# Swaps in a minibinder against a Motilimonas glutathione S-transferase N-terminal domain-containing protein

The target is a glutathione S-transferase N-terminal domain-containing protein from Motilimonas.

Target sequence, possibly one domain of the protein: MTYSSKDVALYHFTACPYCRKVRDSLNEQKLNIELRDVRKHTHYHQELISKGGKATVPCLRIKEADGYRWLYESNDIIKFLKQQVK

Starting minibinder: SNNMSDAEVRRELRRQVRRVLREFGVNPDKVSRKQFEKIVDDAFFYYQLEGSIAAAVNLIRAIVAFILKEAQN

A model of the two together, with the target as the first chain:
């Protein structure tokens, strides 16, 4: 299944090296997705906890037909973005 | 429990930043105050996210490694 760039959002903060790895991969792929900075916006931090189940970043929120999937771990996120998102 | 105050956590993270810098061969006294405190602040934020000093120390290692890798380029 292929997703568009509008189907995903990255929860991150700028200084996090694991988040930077994902952002660098997005730049290499020339993929422009929504970035949700959890340090600048407390609401995104609370959303990770309440809806994602963990406060950990990076996290990719993926829109599905019946809700959202919350994908953690920078390497898994990079793999998904390269293989499933156009 | 054995909970540390925010100030105690920050003091510990400052110690850990110095230790990690030395492990990478960097004299901590040669790092600008601004850069040093930025690392501490980022580590403290990550401590608040993860609830773990150990996680914050791992982030410190990753930050320092990244800074040094960029300096080699």
């Amino acid at each position: 299944m292929t997703y568009s760039s509008k189907d995903v959002a990255l929860y991150h903060f700028t200084a996090c090296p694991y988040c930077r790895k994902v952002r660098d991969s997005l730049n290499e792929q020339k993929l422009n997705i929504e970035l949700r900075d959890v340090r600048k916006h407390t609401h995104y931090h609370q959303e990770l906890i309440s809806k994602g189940g963990k406060a950990t970043v990076p996290c990719l929120r993926i829109k599905e037909a019946d809700g959202y999937r919350w994908l953690y771990e920078s390497n898994d996120i990079i793999k998904f973005l390269k293989q499933q998102v156009k | 429990s054995n909970n540390m105050s925010d100030a105690e956590v920050r003091r510990e993270l400052r110690r850990q930043v110095r230790r990690v810098l030395r492990e990478f061969g960097v004299n901590p006294d040669k790092v600008s105050r601004k850069q040093f405190e930025k690392i501490v602040d980022d580590a403290f934020f990550y401590y608040q996210l993860e609830g773990s000093i150990a996680a914050a120390v791992n982030l410190i290692r990753a930050i320092v490694a990244f800074i040094l890798k960029e300096a080699q380029n």

All structures here are modeled, so every effect on binding is a prediction, not a measurement.

1. What does L59F, in the binder's helix 3, do to the starting design? Prediction: The variant is expected to be a much stronger binder. L59 lies against target C16, P17 and Y18, whereas F59 lies against target F13, C16 and P17. Binder A62 now meets target Y18, and binder D41 gains a backbone hydrogen bond to target R39. The larger aromatic side chain probably fills this hydrophobic patch better. L59F is carried forward.

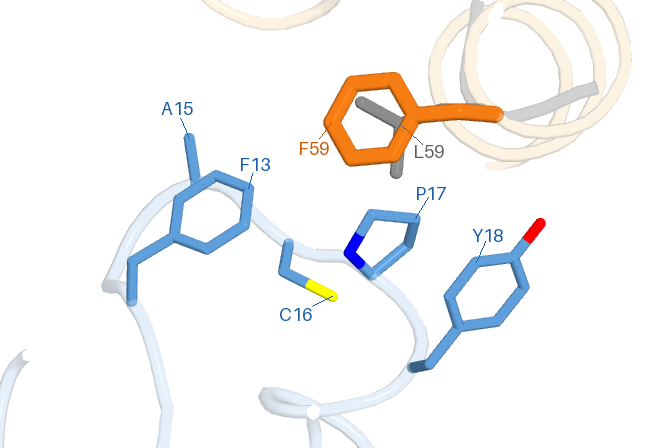
L59F beside target F13, A15, C16, P17 and Y18, with the old side chain gray, the new one orange and target residues blue. The close-ups each come from a single predicted structure, whose polar contacts are dashed; the discussion ignores those that don't recur across predictions.

2. How does D42E/Y46R, in helix 2, compare with the best design so far? Prediction: It is predicted to bind far more weakly. Binder D42 rests on target A15 and forms a salt bridge with target R39, while binder Y46 contacts target F13 and Y18. The variant cannot be placed reliably on the target, so its contacts are unknown. A longer acid may misalign the salt bridge, or arginine may suit the aromatic surface poorly.

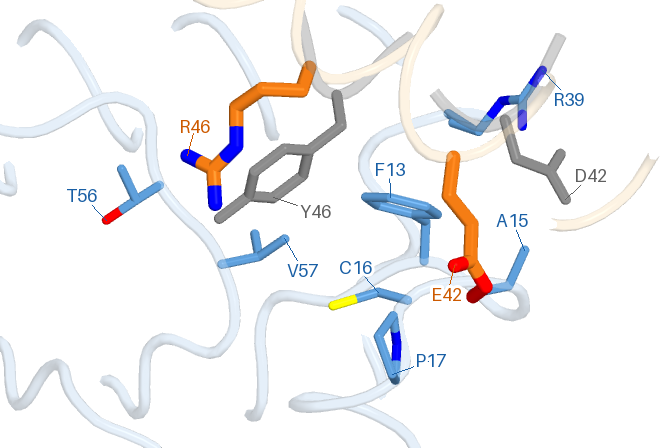
D42E/Y46R with target residues including F13, A15 and R39.

3. What follows from L49F in helix 2? Prediction: Predicted affinity decreases. L49 sits against target F13 and H45. F49 leaves F13, spreads over target V38, H45, L48, A55, T56 and V57, and adds a backbone hydrogen bond to H45. The ring may be too bulky for leucine's place beside F13, and touching more of the target does not compensate.

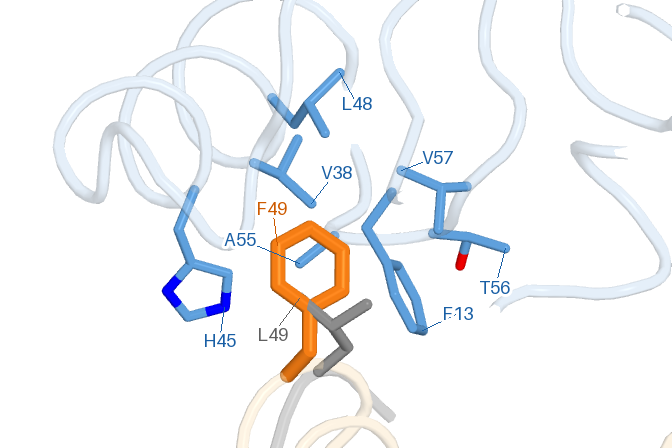
L49F with target F13, V38, H45, L48, A55, T56 and V57.

4. What happens with N27D/F66Q, in a loop and helix 3 respectively? Prediction: The variant is predicted to bind more tightly. Binder position 27 has no lasting target contact before or after. Q66 keeps the contact F66 has with target R20 and also reaches target P17. Binder E70 gains a salt bridge to R20, and binder N58 a backbone hydrogen bond to target Y18. A polar neighbor may suit the arginine, though neither swap is tested alone. Both are carried forward.

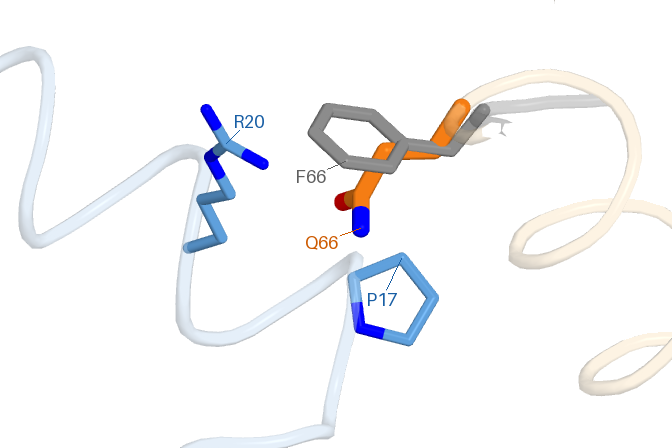
F66Q with target P17 and R20.

5. How does F45L/E50Y, in helix 2, fare? Prediction: Predicted affinity decreases sharply. Binder F45 lies across target F13, V38 and R39, and binder E50 rests on target T56 and hydrogen-bonds to it. Modeling finds no dependable bound arrangement for the variant. Leucine may underfill the space left by the ring, or tyrosine may crowd T56.

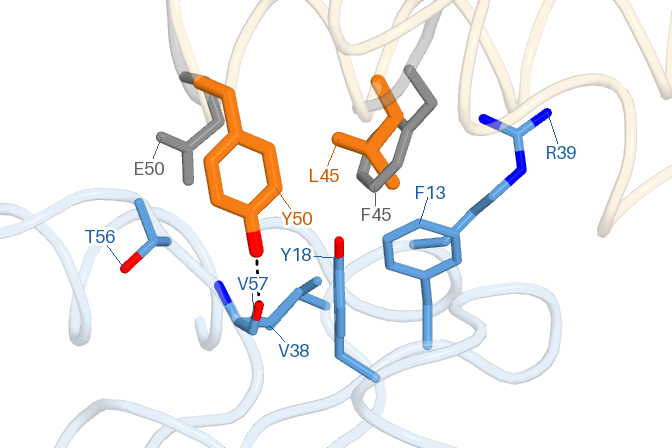
F45L/E50Y with target residues including F13, V38, R39 and T56.

6. What does the charge reversal K38E, in helix 2, do? Prediction: Predicted affinity is essentially unchanged. Binder K38 only grazes target A15, and E38 makes no persistent contact. Binder Q66 slips off target P17 at little apparent cost. The position seems too peripheral for its charge to matter, and K38 stays.

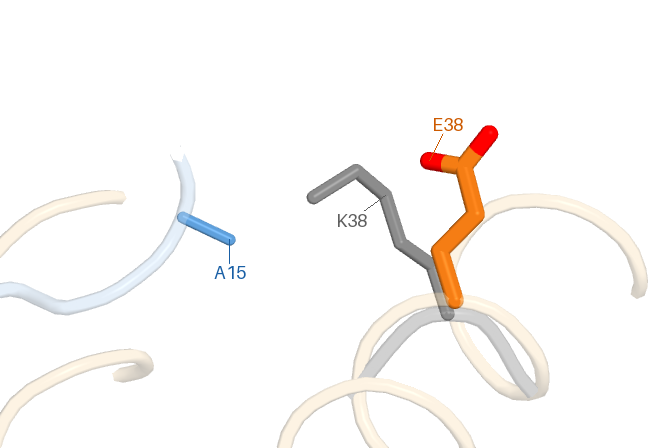
K38E with target A15.

7. What is the effect of F45Y/F59L, across helices 2 and 3? Prediction: This is expected to be a much weaker binder. Binder Y45 still covers target F13, V38 and R39, and adds a hydrogen bond to the V38 backbone. L59 trades target F13 for Y18. The backbone hydrogen bonds of binder D41 and N58 disappear, as does the contact of binder Q66 with target P17. Undoing the swap from variant 1 plausibly explains much of the loss, leaving the tyrosine's own effect uncertain.

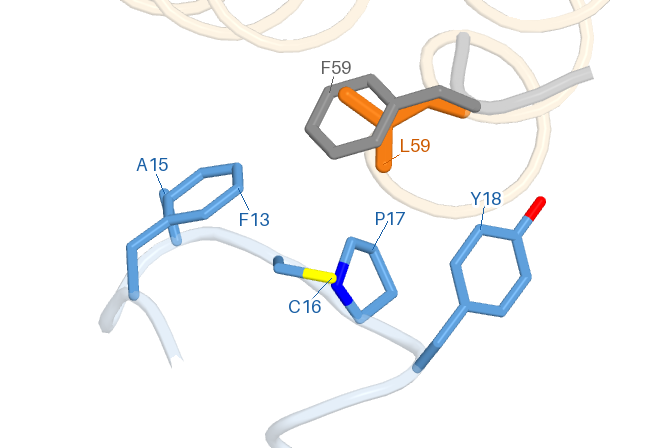
F59L with target F13, A15, C16, P17 and Y18.

8. How does the design respond to Y46N in helix 2? Prediction: It is predicted to bind more weakly. Y46 leans on target F13 and Y18, while the small, polar N46 only brushes F13. Binder L49 shifts from target F13 to V57, and binder N58 loses its hydrogen bond to target Y18. The tyrosine ring probably supplies packing and helps hold its neighbors in place.

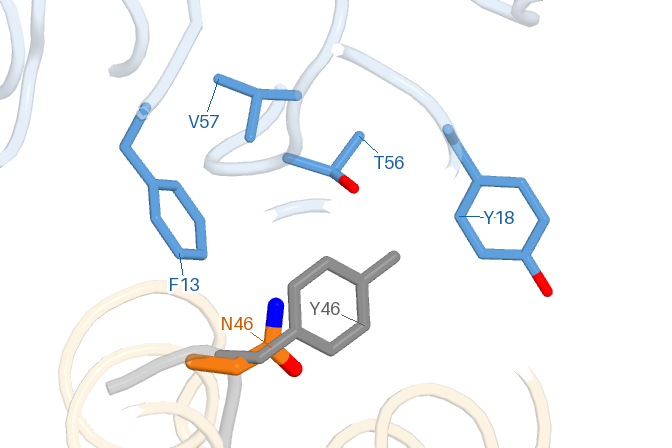
Y46N with target F13, Y18, T56 and V57.

9. What comes of E50G in helix 2? Prediction: The variant is expected to bind about equally well. Glycine gives up the hydrogen bond to target T56 and keeps only a faint contact there. That bond may be worth little because water can satisfy the same polar groups. The swap is not carried forward.

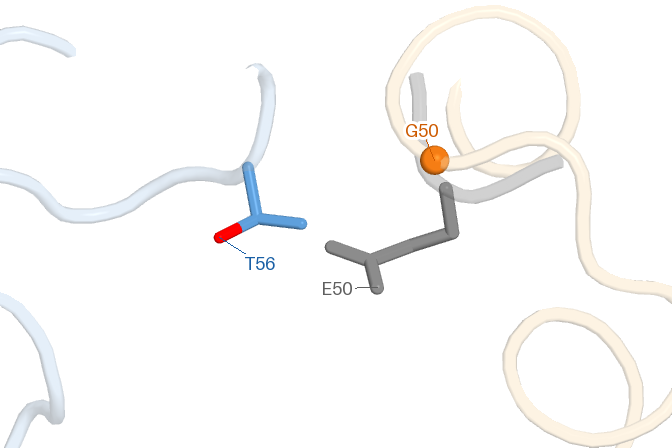
E50G with target T56.

10. How does D41P/F45W, in helix 2, affect binding? Prediction: Predicted affinity decreases greatly. P41 scarcely reaches target R39, and the backbone hydrogen bond made by D41 is gone. Binder W45 retains target F13, V38 and R39, but binder L49 moves from F13 to target A55. Binder N58 and Q66 lose their links to target Y18 and P17, respectively. Proline may distort the helix, or tryptophan may wedge the surfaces apart.

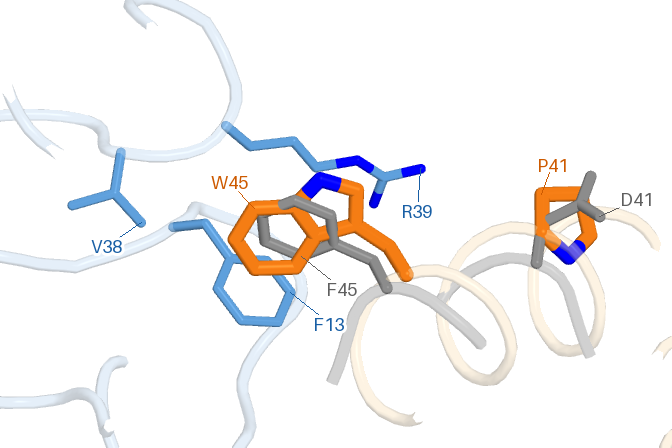
D41P/F45W with target F13, V38 and R39.

11. What does E50S/I63L, in helices 2 and 3, do? Prediction: Predicted affinity increases. S50 drops the hydrogen bond to target T56 and only skims that residue, while L63 sits on target P17 just as I63 does. These contacts do not explain the gain. Leucine's different branching may fit the proline ring better, but neither swap is isolated. Both join the best design so far.

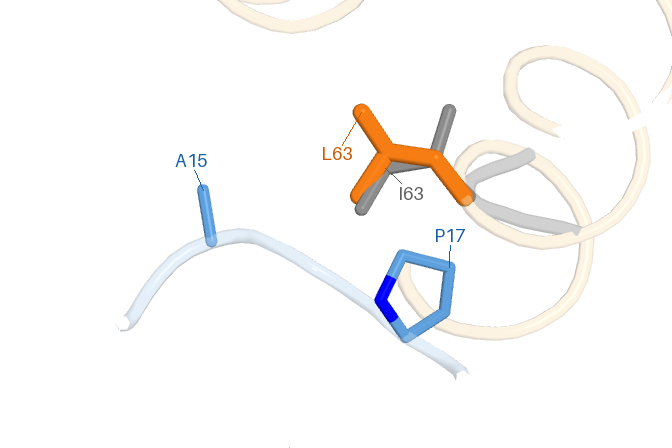
I63L with target A15 and P17.

12. What happens with E70M in helix 3? Prediction: Predicted affinity stays about level. The salt bridge from binder E70 to target R20 gives way to methionine lying against the same arginine. Packing along that long side chain may offset the lost charge pairing. E70 is retained.

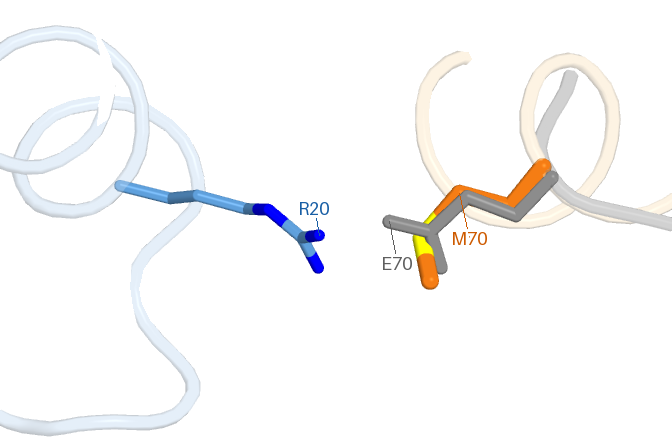
E70M with target R20.

13. How does S50G/F59M, in helices 2 and 3, compare? Prediction: It is expected to be a weaker binder. G50 loses serine's light touch on target T56. Like F59 in the best design so far, M59 meets target F13, C16, P17 and Y18, with a backbone hydrogen bond to Y18. However, binder N58 and A62 lose their links to Y18, and binder Q66 leaves P17. Since glycine is tolerated in variant 9, exchanging a rigid ring for a flexible chain is the likelier cause, though it is not tested alone.

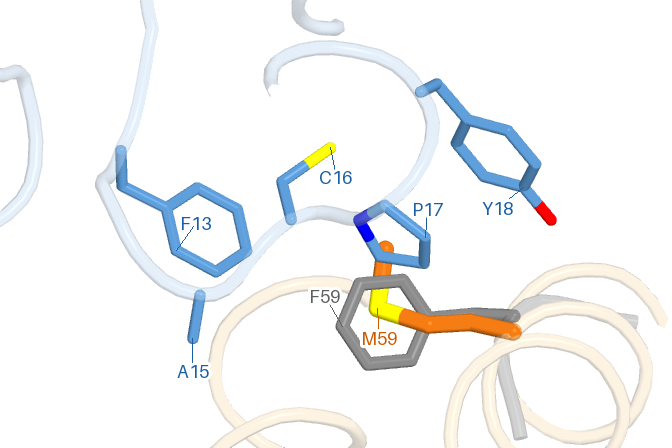
F59M with target F13, A15, C16, P17 and Y18.

14. What results from F45L/L49Y in helix 2? Prediction: The variant is predicted to bind much more weakly. Binder F45 and L49 share target F13 and V38, with the former also reaching target R39 and the latter target H45. No trustworthy complex emerges after the swaps. The result echoes both F45L in variant 5 and the ring at position 49 in variant 3, so either swap could contribute.

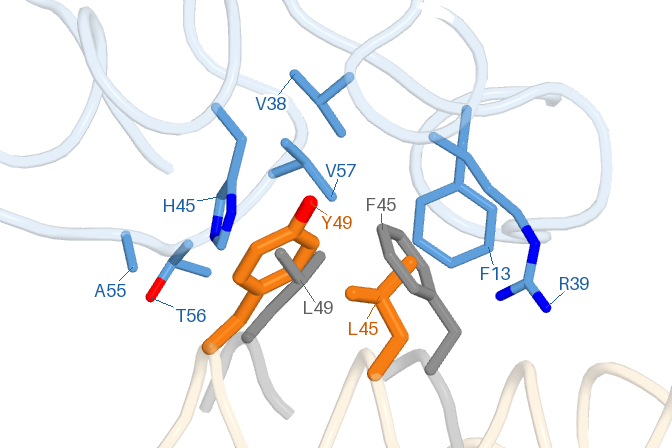
F45L/L49Y with target residues including F13, V38, R39 and H45.

15. What is the effect of A62Q in helix 3? Prediction: Predicted binding is about the same. Q62 contacts target P17 and Y18 as alanine does, while binder N58 loses its hydrogen bond to Y18. There seems to be room for a longer side chain but no net benefit, and A62 stays.

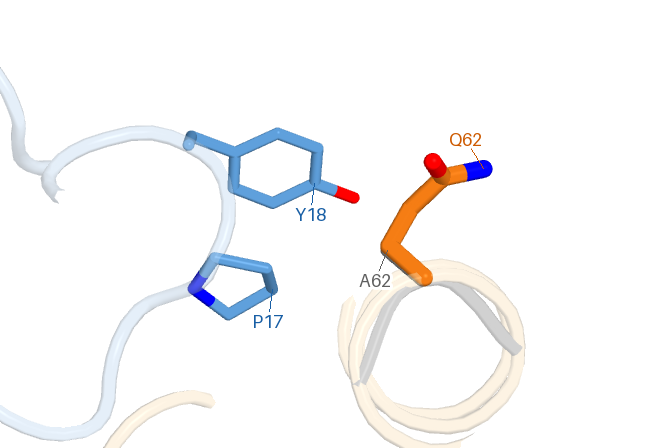
A62Q with target P17 and Y18.

16. How does Y46M/L63A, in helices 2 and 3, fare? Prediction: It is expected to be a far weaker binder. Tyrosine's packing on target F13 and Y18 gives way to glancing contacts from M46 to target F13 and T56, and A63 hardly reaches target P17. Binder L49 slides from F13 to target T56 and V57. Binder F59 gains target A15, but both it and N58 lose their hydrogen bonds to Y18. Thinner packing on both helices probably loosens the fit.

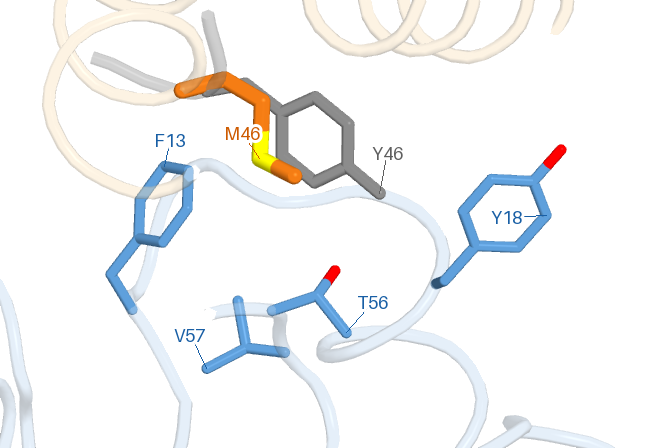
Y46M with target F13, Y18, T56 and V57.

17. What follows from D42Y/L63Q, in helices 2 and 3? Prediction: Predicted affinity decreases steeply. Y42 lies against target A15 and R39 but cannot form aspartate's salt bridge. Q63 still meets target P17, now setting a polar side chain against a nonpolar ring. Binder D41 loses its hydrogen bond to R39, and binder Y46 parts from target F13. Either the lost charge or the added polarity could be responsible.

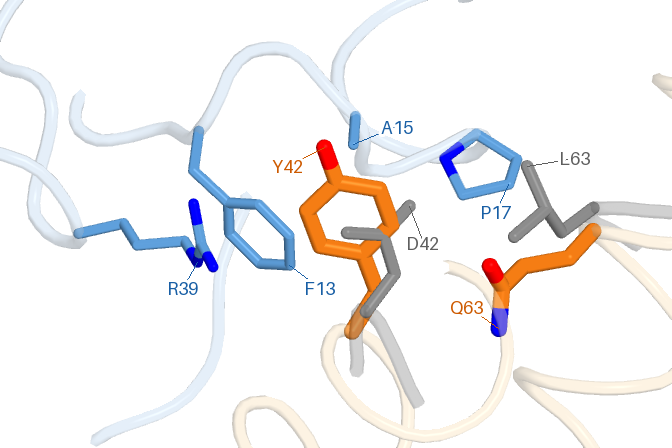
D42Y/L63Q with target F13, A15, P17 and R39.

18. What does L49F/Q66S, in helices 2 and 3, do? Prediction: The variant is predicted to bind far more weakly. F49 keeps target V38 and H45 but again abandons target F13 for L48, A55, T56 and V57. The short S66 loses target R20 and only grazes target P17, and binder Y46 comes off target Y18. L49F is unfavorable alone in variant 3, and the shorter reach at position 66 may add to the cost.

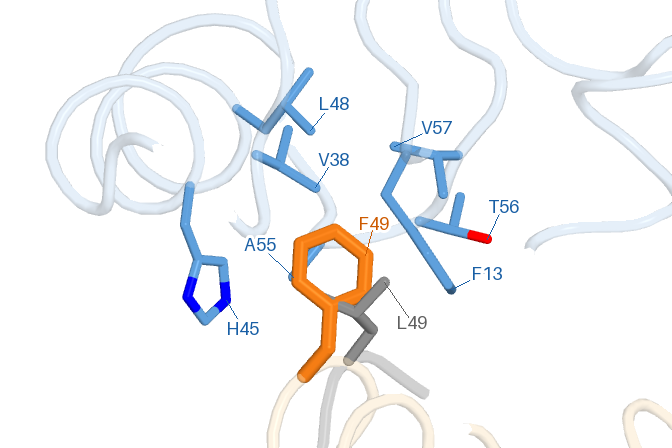
L49F with target F13, V38, H45, L48, A55, T56 and V57.

The best design overall is variant 11, which carries N27D/E50S/L59F/I63L/F66Q. Its interface is modeled with confidence, and it is predicted to bind much more tightly than the starting design.

Final sequence: SNNMSDAEVRRELRRQVRRVLREFGVDPDKVSRKQFEKIVDDAFFYYQLSGSIAAAVNFIRALVAQILKEAQN

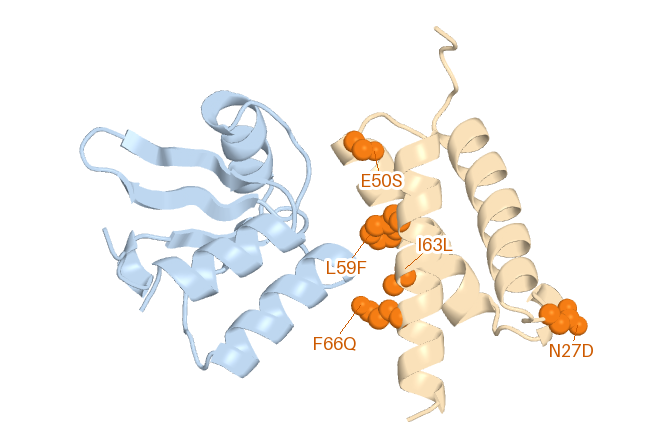
The final complex, with the target pale blue, the binder pale orange and side chains that differ from the start as orange spheres.

The predictions favor a binder that covers target F13, P17, Y18 and V38 with closely fitted hydrophobic side chains. On helix 2, that means phenylalanine at 45, tyrosine at 46 and leucine at 49. On helix 3, it means phenylalanine at 59, the clearest single gain, and a sizable aliphatic residue such as leucine at 63. Around this core, the favored design gives the target's arginines polar partners: binder D41 and D42 for R39, and binder Q66 and E70 for R20, although methionine serves about as well at 70. Binder positions 38 and 62 tolerate the swaps tried, and 50 can be small.

The predictions argue against an aromatic ring at 49 and against removing the rings at 46 or 59. On the less direct evidence of paired swaps, they also disfavor replacing binder F45 or D42, proline at 41, tyrosine at 50, a small or polar residue at 63, and serine at 66.